The starting design was a nanobody directed at a bacterial polymerase beta nucleotidyltransferase domain-containing protein.

The target's sequence: MTLLQRLDRERVERREALRLEVRQQLRDVLRRLNPASEVVIFGSVAEPFHFTETSDIDLALAAEPAGLSIYQLTGLLAEEMGRPVDVILLSECRFRDRILEEGELWTLPR

The nanobody's starting sequence: QVQLVESGGGLVQVGGSLRLSCVVSGSDFESSVMGWYRQAPGKRREMVADIDAYGFAVYAGSVKGRFTISRDNAKKTSYLQMNNVKPEDTGVYYCRLNDGYLYWGQGTQVTVSS

Backbone model:
Amino acid sequence: MTLLQRLDRERVERREALRLEVRQQLRDVLRRLNPASEVVIFGSVAEPFHFTETSDIDLALAAEPAGLSIYQLTGLLAEEMGRPVDVILLSECRFRDRILEEGELWTLPR
Amino acid sequence: QVQLVESGGGLVQVGGSLRLSCVVSGSDFESSVMGWYRQAPGKRREMVADIDAYGFAVYAGSVKGRFTISRDNAKKTSYLQMNNVKPEDTGVYYCRLNDGYLYWGQGTQVTVSS
Repeated sequence: MTLLQRLDRERVERREALRLEVRQQLRDVLRRLNPASEVVIFGSVAEPFHFTETSDIDLALAAEPAGLSIYQLTGLLAEEMGRPVDVILLSECRFRDRILEEGELWTLPR
Repeated sequence: QVQLVESGGGLVQVGGSLRLSCVVSGSDFESSVMGWYRQAPGKRREMVADIDAYGFAVYAGSVKGRFTISRDNAKKTSYLQMNNVKPEDTGVYYCRLNDGYLYWGQGTQVTVSS
């Protein structure tokens, strides 16, 4: 394996490690805020090896979150995560079926 | 020395069930995030499910309601229960451990026959 091949593999693996680190941070924040029993995560955060330092977090809810507005939840998530977070309602989204098929279902523990 | 050993793959009929296992050694399994990924020929490797140390499970939309990820910390083992399998579930399934470093298993083939 050449030096260039080794450096490229290390870059790809570091990118994946970042994605997994961000996902665990998101788990911890969602567990604390408990905005819904289930959330859908989509976009690059849900795509192995494609999440970068500049990536946003895309999250969808079936209904308004418990105890706060969508705008309040979005602001809290962005602050906690240290990066932009987009939160949408599936009931208001034309691409609902695509998001549900291509995204990930995150089920908050009891 | 971290090792991941997958087992349970094979041939399964459409609508059938299969249980994959991943035994981990040489790691602090109890604090890890365990995952299952899959890759079909000519396609990108995709996440199927993962589960953190607290039991927070995540599933790809394509497998929700059919697959269940679980872990047994005493046995240092992660499981993927695959129910109601479909032809599109065919591929190589990889176990992944994240204990601060990422480790991948060698993969186990699952083939769904009609």

Residues are numbered sequentially along each chain, not by an antibody scheme. Every structure and every effect on binding described here came from computation, not experiment.

The nanobody sat across a helical face of the target and a neighboring strand. In its CDR2 loop, Asp50 formed salt bridges with the target's Arg23 and Arg27, and Asp52 with Arg27 and Arg31. The binder's Phe56 lay between the target's Arg27 and the stretch from Trp106 to Pro109, while its Ala57, Tyr59 and Gly61 made backbone hydrogen bonds to that stretch and the residues just before it. CDR3 rested near the target's Leu20, and framework residues reached the loop from Pro48 to His50. Each variant was compared with its parent, the best design up to that point.

The first change, V58D, produced far looser predicted binding than the parent. The binder's Val58, in CDR2, had packed against the target's Glu104 and Trp106, and with aspartate there, no reliable pose emerged. A negative charge beside a glutamate and an aromatic ring was probably a poor substitute for a small hydrophobic group.

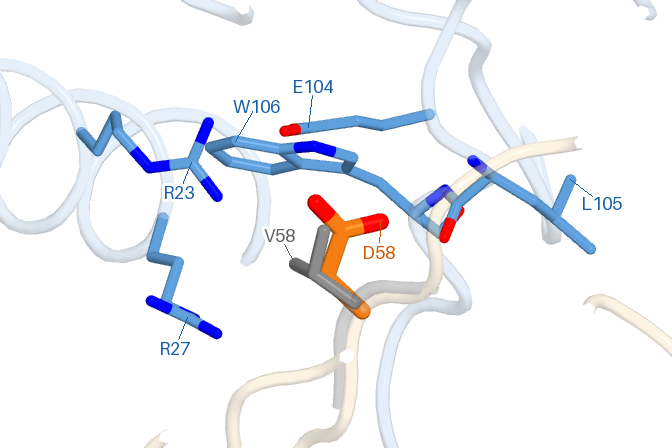
V58D laid onto the parent's pose near the target's Glu104 and Trp106, with the old side chain gray, the new one orange and target residues blue. The close-ups each come from a single predicted structure, whose polar contacts are dashed; the discussion ignores those that don't recur across predictions.

The D50K substitution sharply reduced predicted affinity. The binder's Asp50 had paired with the target's Arg23 and Arg27, and the lysine variant could not be placed with confidence. Reversing the charge presumably turned attraction into repulsion. Both variants were set aside.

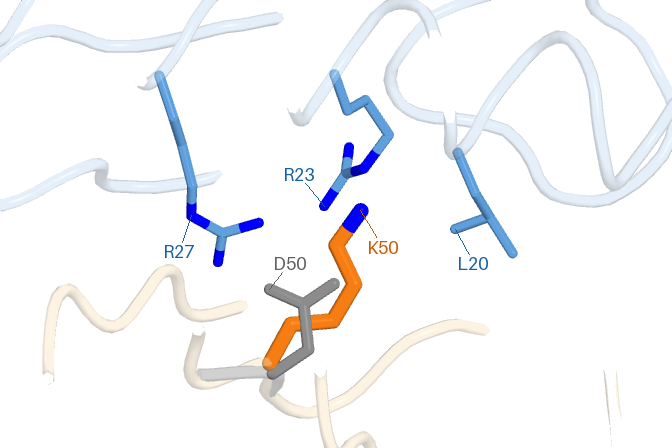
D50K laid onto the parent's pose, with the target's Leu20, Arg23 and Arg27.

With A53T, predicted binding improved, and this variant became the parent. Neither alanine nor threonine at this CDR2 position touched the target consistently, and the binder's Val58 even lost its contact with the target's Glu104. The contacts did not explain the gain, though a branched side chain might have influenced the loop's shape.

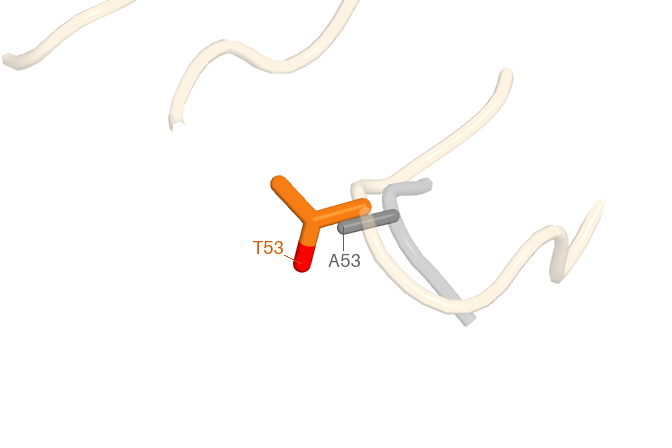
A53T, with no target residue close enough to be drawn.

For predicted binding, F56L was very harmful. The binder's Phe56 had packed against the target's Arg27, Trp106, Leu108 and Pro109, and leucine gave no dependable pose. Leucine is hydrophobic too, but it lacks the broad, flat ring that this parent may have needed to span those residues.

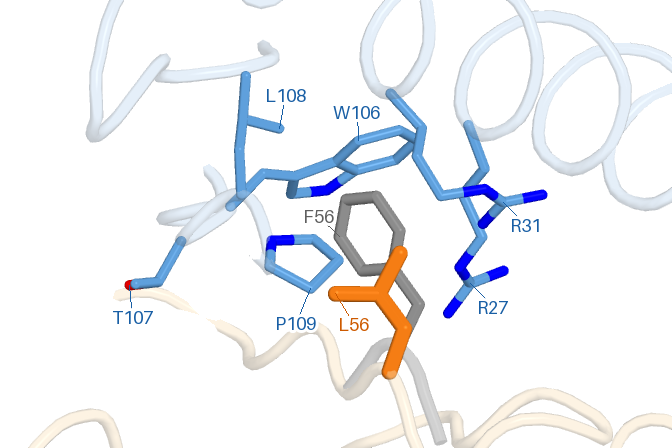
F56L laid onto the parent's pose, with the target's Arg27 and Trp106 through Pro109.

Put simply, V58W was predicted to make the binder stick far less tightly. In this parent, Val58 lay against the target's Arg27 and Trp106, and tryptophan left the placement uncertain. It kept the hydrophobic character but added considerable bulk, which suggested that space here was limited.

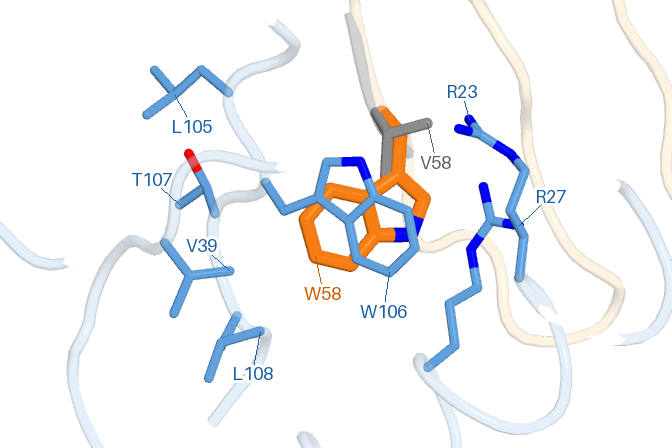
V58W laid onto the parent's pose, with target residues including Arg23, Arg27 and Trp106.

Together, F56L, N98D and D99S produced looser predicted binding than the parent. This time a pose held, with the binder's Leu56 still touching the target's Arg27, Trp106 and Leu108, but not Pro109. In CDR3, Asp98 lost asparagine's glancing contact with the target's Leu20, and position 99 stayed clear of the target. The binder gained contacts along the target's strand and lost framework contacts with its Glu16, Pro48 and Phe49. No single change could be assigned the result.

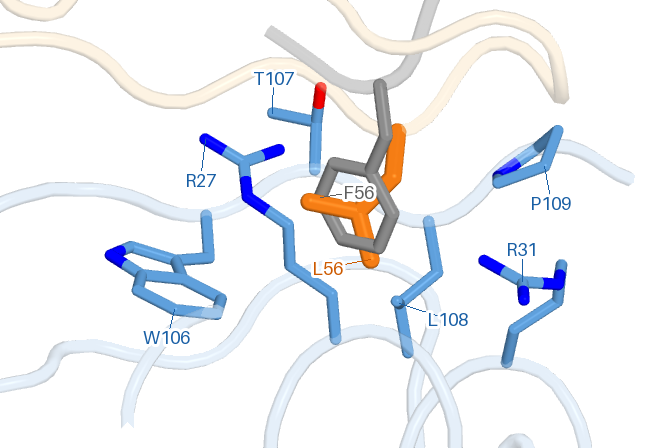
F56L, with the target's Arg27, Arg31 and Trp106 through Pro109.

The F56S substitution greatly reduced predicted affinity and left no convincing pose. A small, polar serine could hardly cover the surface that the binder's phenylalanine had occupied between the target's Arg27 and Pro109. The parent still carried only A53T.

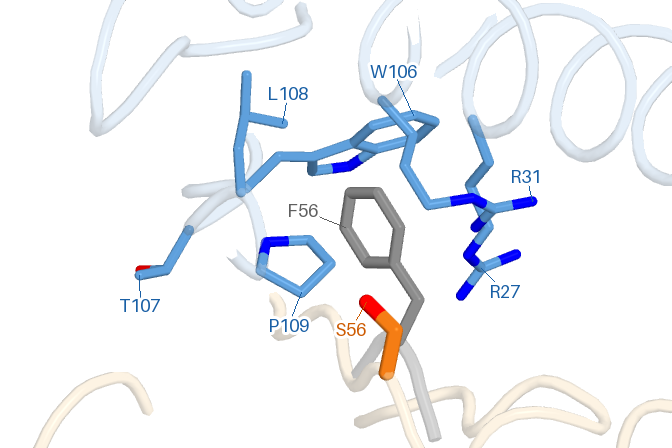
F56S laid onto the parent's pose, with the target's Arg27 and Trp106 through Pro109.

As for A57M, predicted binding improved, and the change was carried forward. In the parent, this CDR2 alanine had only grazed the target's Thr107, whereas methionine packed against it and restored the backbone hydrogen bond seen at the start. The binder's Phe56 now reached the target's Leu30, and its Val58 regained Glu104, although framework contacts with the target's Glu16, Pro48 and Phe49 fell away. The longer, flexible side chain plausibly seated the loop more snugly along the strand.

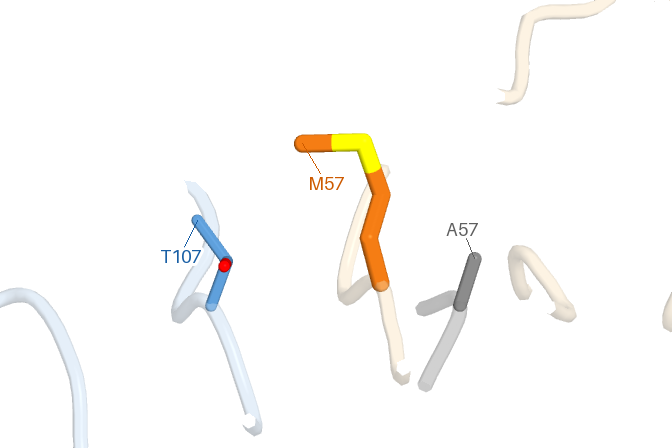
A57M, with the target's Thr107.

For predicted binding, S31K was essentially inconsequential, and it was not kept. This CDR1 position made no lasting contact with the target as either serine or lysine, so the added charge apparently had little to act on.

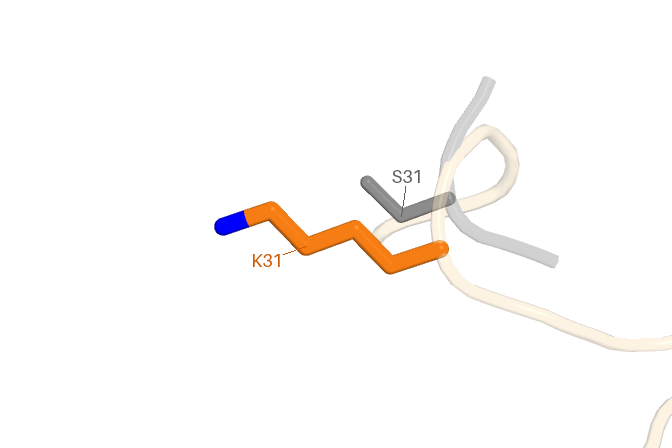
S31K, with no target residue near enough to be drawn.

Made on the parent that now carried Met57, F56L was predicted to leave the binder sticking about as tightly as before. Phenylalanine had touched the target's Arg27, Leu30 and Trp106 through Pro109, while leucine kept only Arg27, so the contacts did not account for the tolerance. The same change had been very damaging before A57M, which suggested that the methionine made the binder less dependent on the ring. Phe56 stayed.

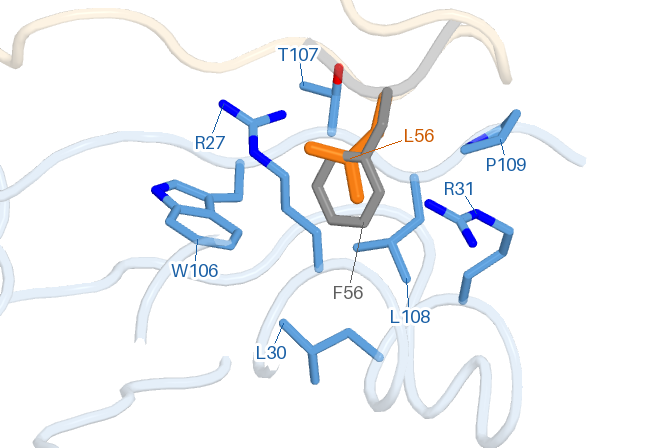
F56L, with the target's Arg27, Leu30 and Trp106 through Pro109.

The combination of D50R, Y54P and F56L produced far looser predicted binding than the parent, with no trustworthy pose. It replaced the binder's acidic partner for the target's Arg27 with a like charge, removed a tyrosine that lay on the target's Arg31 and Pro109, and took away the phenylalanine ring. The charge reversal echoed D50K, but proline could also have distorted CDR2, and the effects could not be separated.

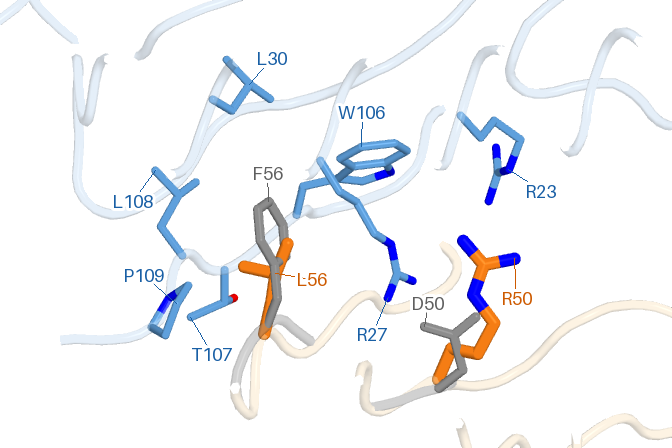
F56L and D50R laid onto the parent's pose, with target residues including Arg23, Arg27 and Trp106.

The Y54W substitution reduced predicted affinity. The binder's Tyr54, in CDR2, had packed against both Arg31 and Pro109 of the target, while tryptophan kept only Arg31. The larger ring system seemed to fit less well between the two.

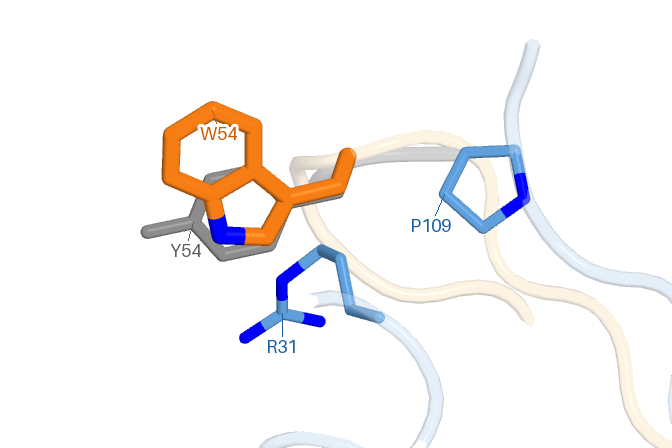
Y54W, with the target's Arg31 and Pro109.

With D52A, F56Y and V58P together, predicted binding suffered badly, and no pose could be relied on. The binder gave up Asp52's salt bridge to the target's Arg27, added a hydroxyl to the closely packed ring at position 56, and replaced the valine against the target's Glu104 and Trp106. Proline also suits an extended, hydrogen-bonded backbone poorly. Any of these could have contributed.

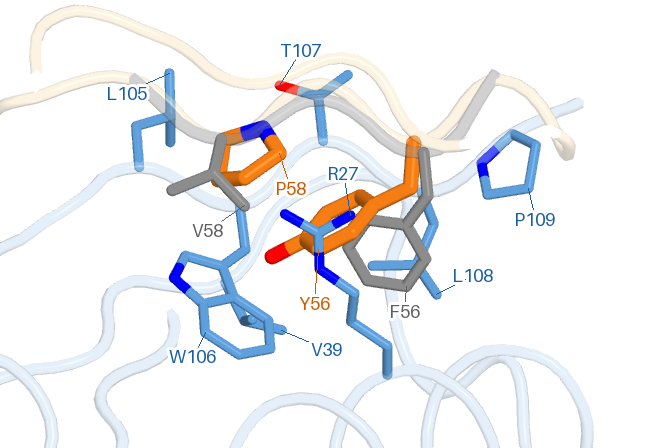
F56Y and V58P laid onto the parent's pose, with the target's Arg27 and Leu105 through Pro109.

For predicted binding, Y54Q was harmful. Like tryptophan, glutamine kept the target's Arg31 and lost Pro109. The binder's Phe56 also lost the target's Leu30, and its Met57 stopped packing on Thr107, while its framework Tyr37 picked up the target's Glu16, Arg19 and Pro48. With both a larger ring and a flexible polar chain faring worse, tyrosine's particular shape appeared to matter, and the parent retained it.

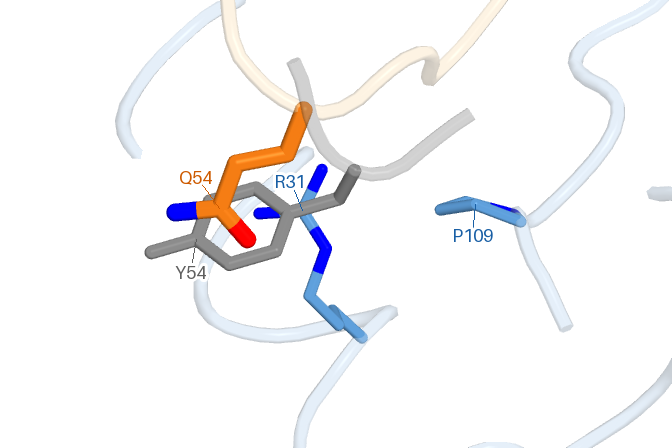
Y54Q, with the target's Arg31 and Pro109.

Taken together, F29P, G55E and G100Y were predicted to make the binder stick more tightly, and all three passed into the new parent. Position 29 in CDR1 and position 100 in CDR3 had no persistent target contact before or after, and Glu55 in CDR2 only brushed the target's Thr107 and Pro109, as glycine had. The differences lay elsewhere. The binder's Val33 packed on the target's Arg27, its Asp50 regained a salt bridge with Arg23, and its Arg96 formed one with Glu16, while its Asp52 lost the bridge to Arg27. The effect was probably indirect, perhaps through loop shape, and no one change could take the credit.

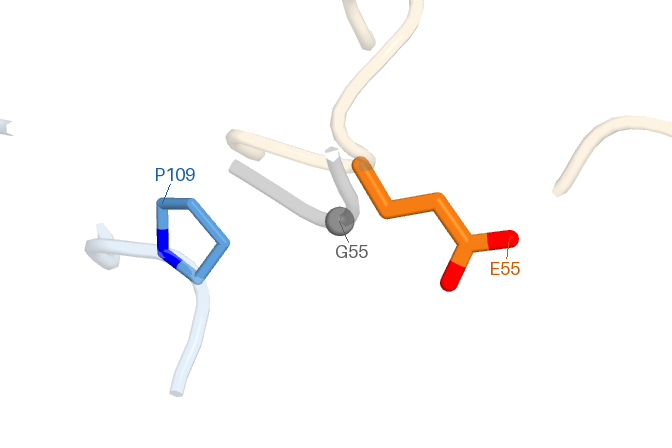
G55E, with the target's Pro109.

The set F56L, M57Y and V58Y produced far looser predicted binding than the parent, and no credible pose remained. These neighboring binder residues had together covered the target's Arg27, Leu30, Glu104 and Trp106 through Pro109. Tyrosine at position 58 may have crowded the strand, as tryptophan seemed to, but the changes were not tested separately on this parent.

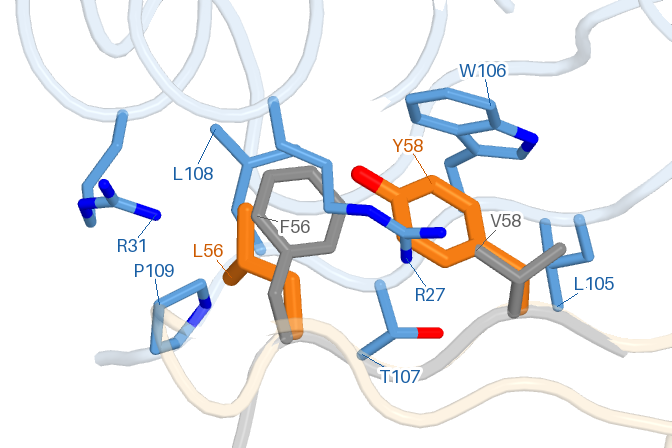
F56L and V58Y laid onto the parent's pose, with the target's Arg27, Arg31 and Leu105 through Pro109.

The best design overall therefore carried F29P, A53T, G55E, A57M and G100Y. Its modelled interface was confident, and its predicted binding was far better than the starting design's.

Its sequence: QVQLVESGGGLVQVGGSLRLSCVVSGSDPESSVMGWYRQAPGKRREMVADIDTYEFMVYAGSVKGRFTISRDNAKKTSYLQMNNVKPEDTGVYYCRLNDYYLYWGQGTQVTVSS

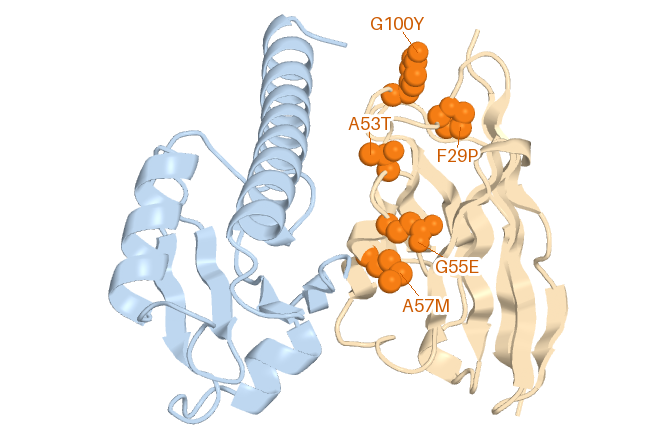
The whole final complex, with the target pale blue, the binder pale orange and the side chains that differ from the start as orange spheres.

For this target, the predictions favored a binder whose CDR2 spanned the arginine-rich helix and the adjacent strand. Facing the helix, they favored aspartate at binder position 50 against the target's Arg23 and Arg27, and tyrosine at 54 against its Arg31. Asp52 also paired with that arginine, though it was never changed alone. Phenylalanine at 56 made the broadest contact, with leucine an even trade only once Met57 was present. Along the strand, the predictions favored methionine at 57 against the target's Thr107 and a compact, hydrophobic valine at 58 against its Glu104 and Trp106, supported by backbone hydrogen bonds from binder residues 57, 59 and 61. CDR3 added packing around the target's Leu20 and a salt bridge to its Glu16, and Thr53 and the trio of Pro29, Glu55 and Tyr100 seemed to help indirectly. The predictions argued against a positive charge at binder position 50, tryptophan or glutamine at 54, a small polar residue at 56, and an acidic or bulky one at 58.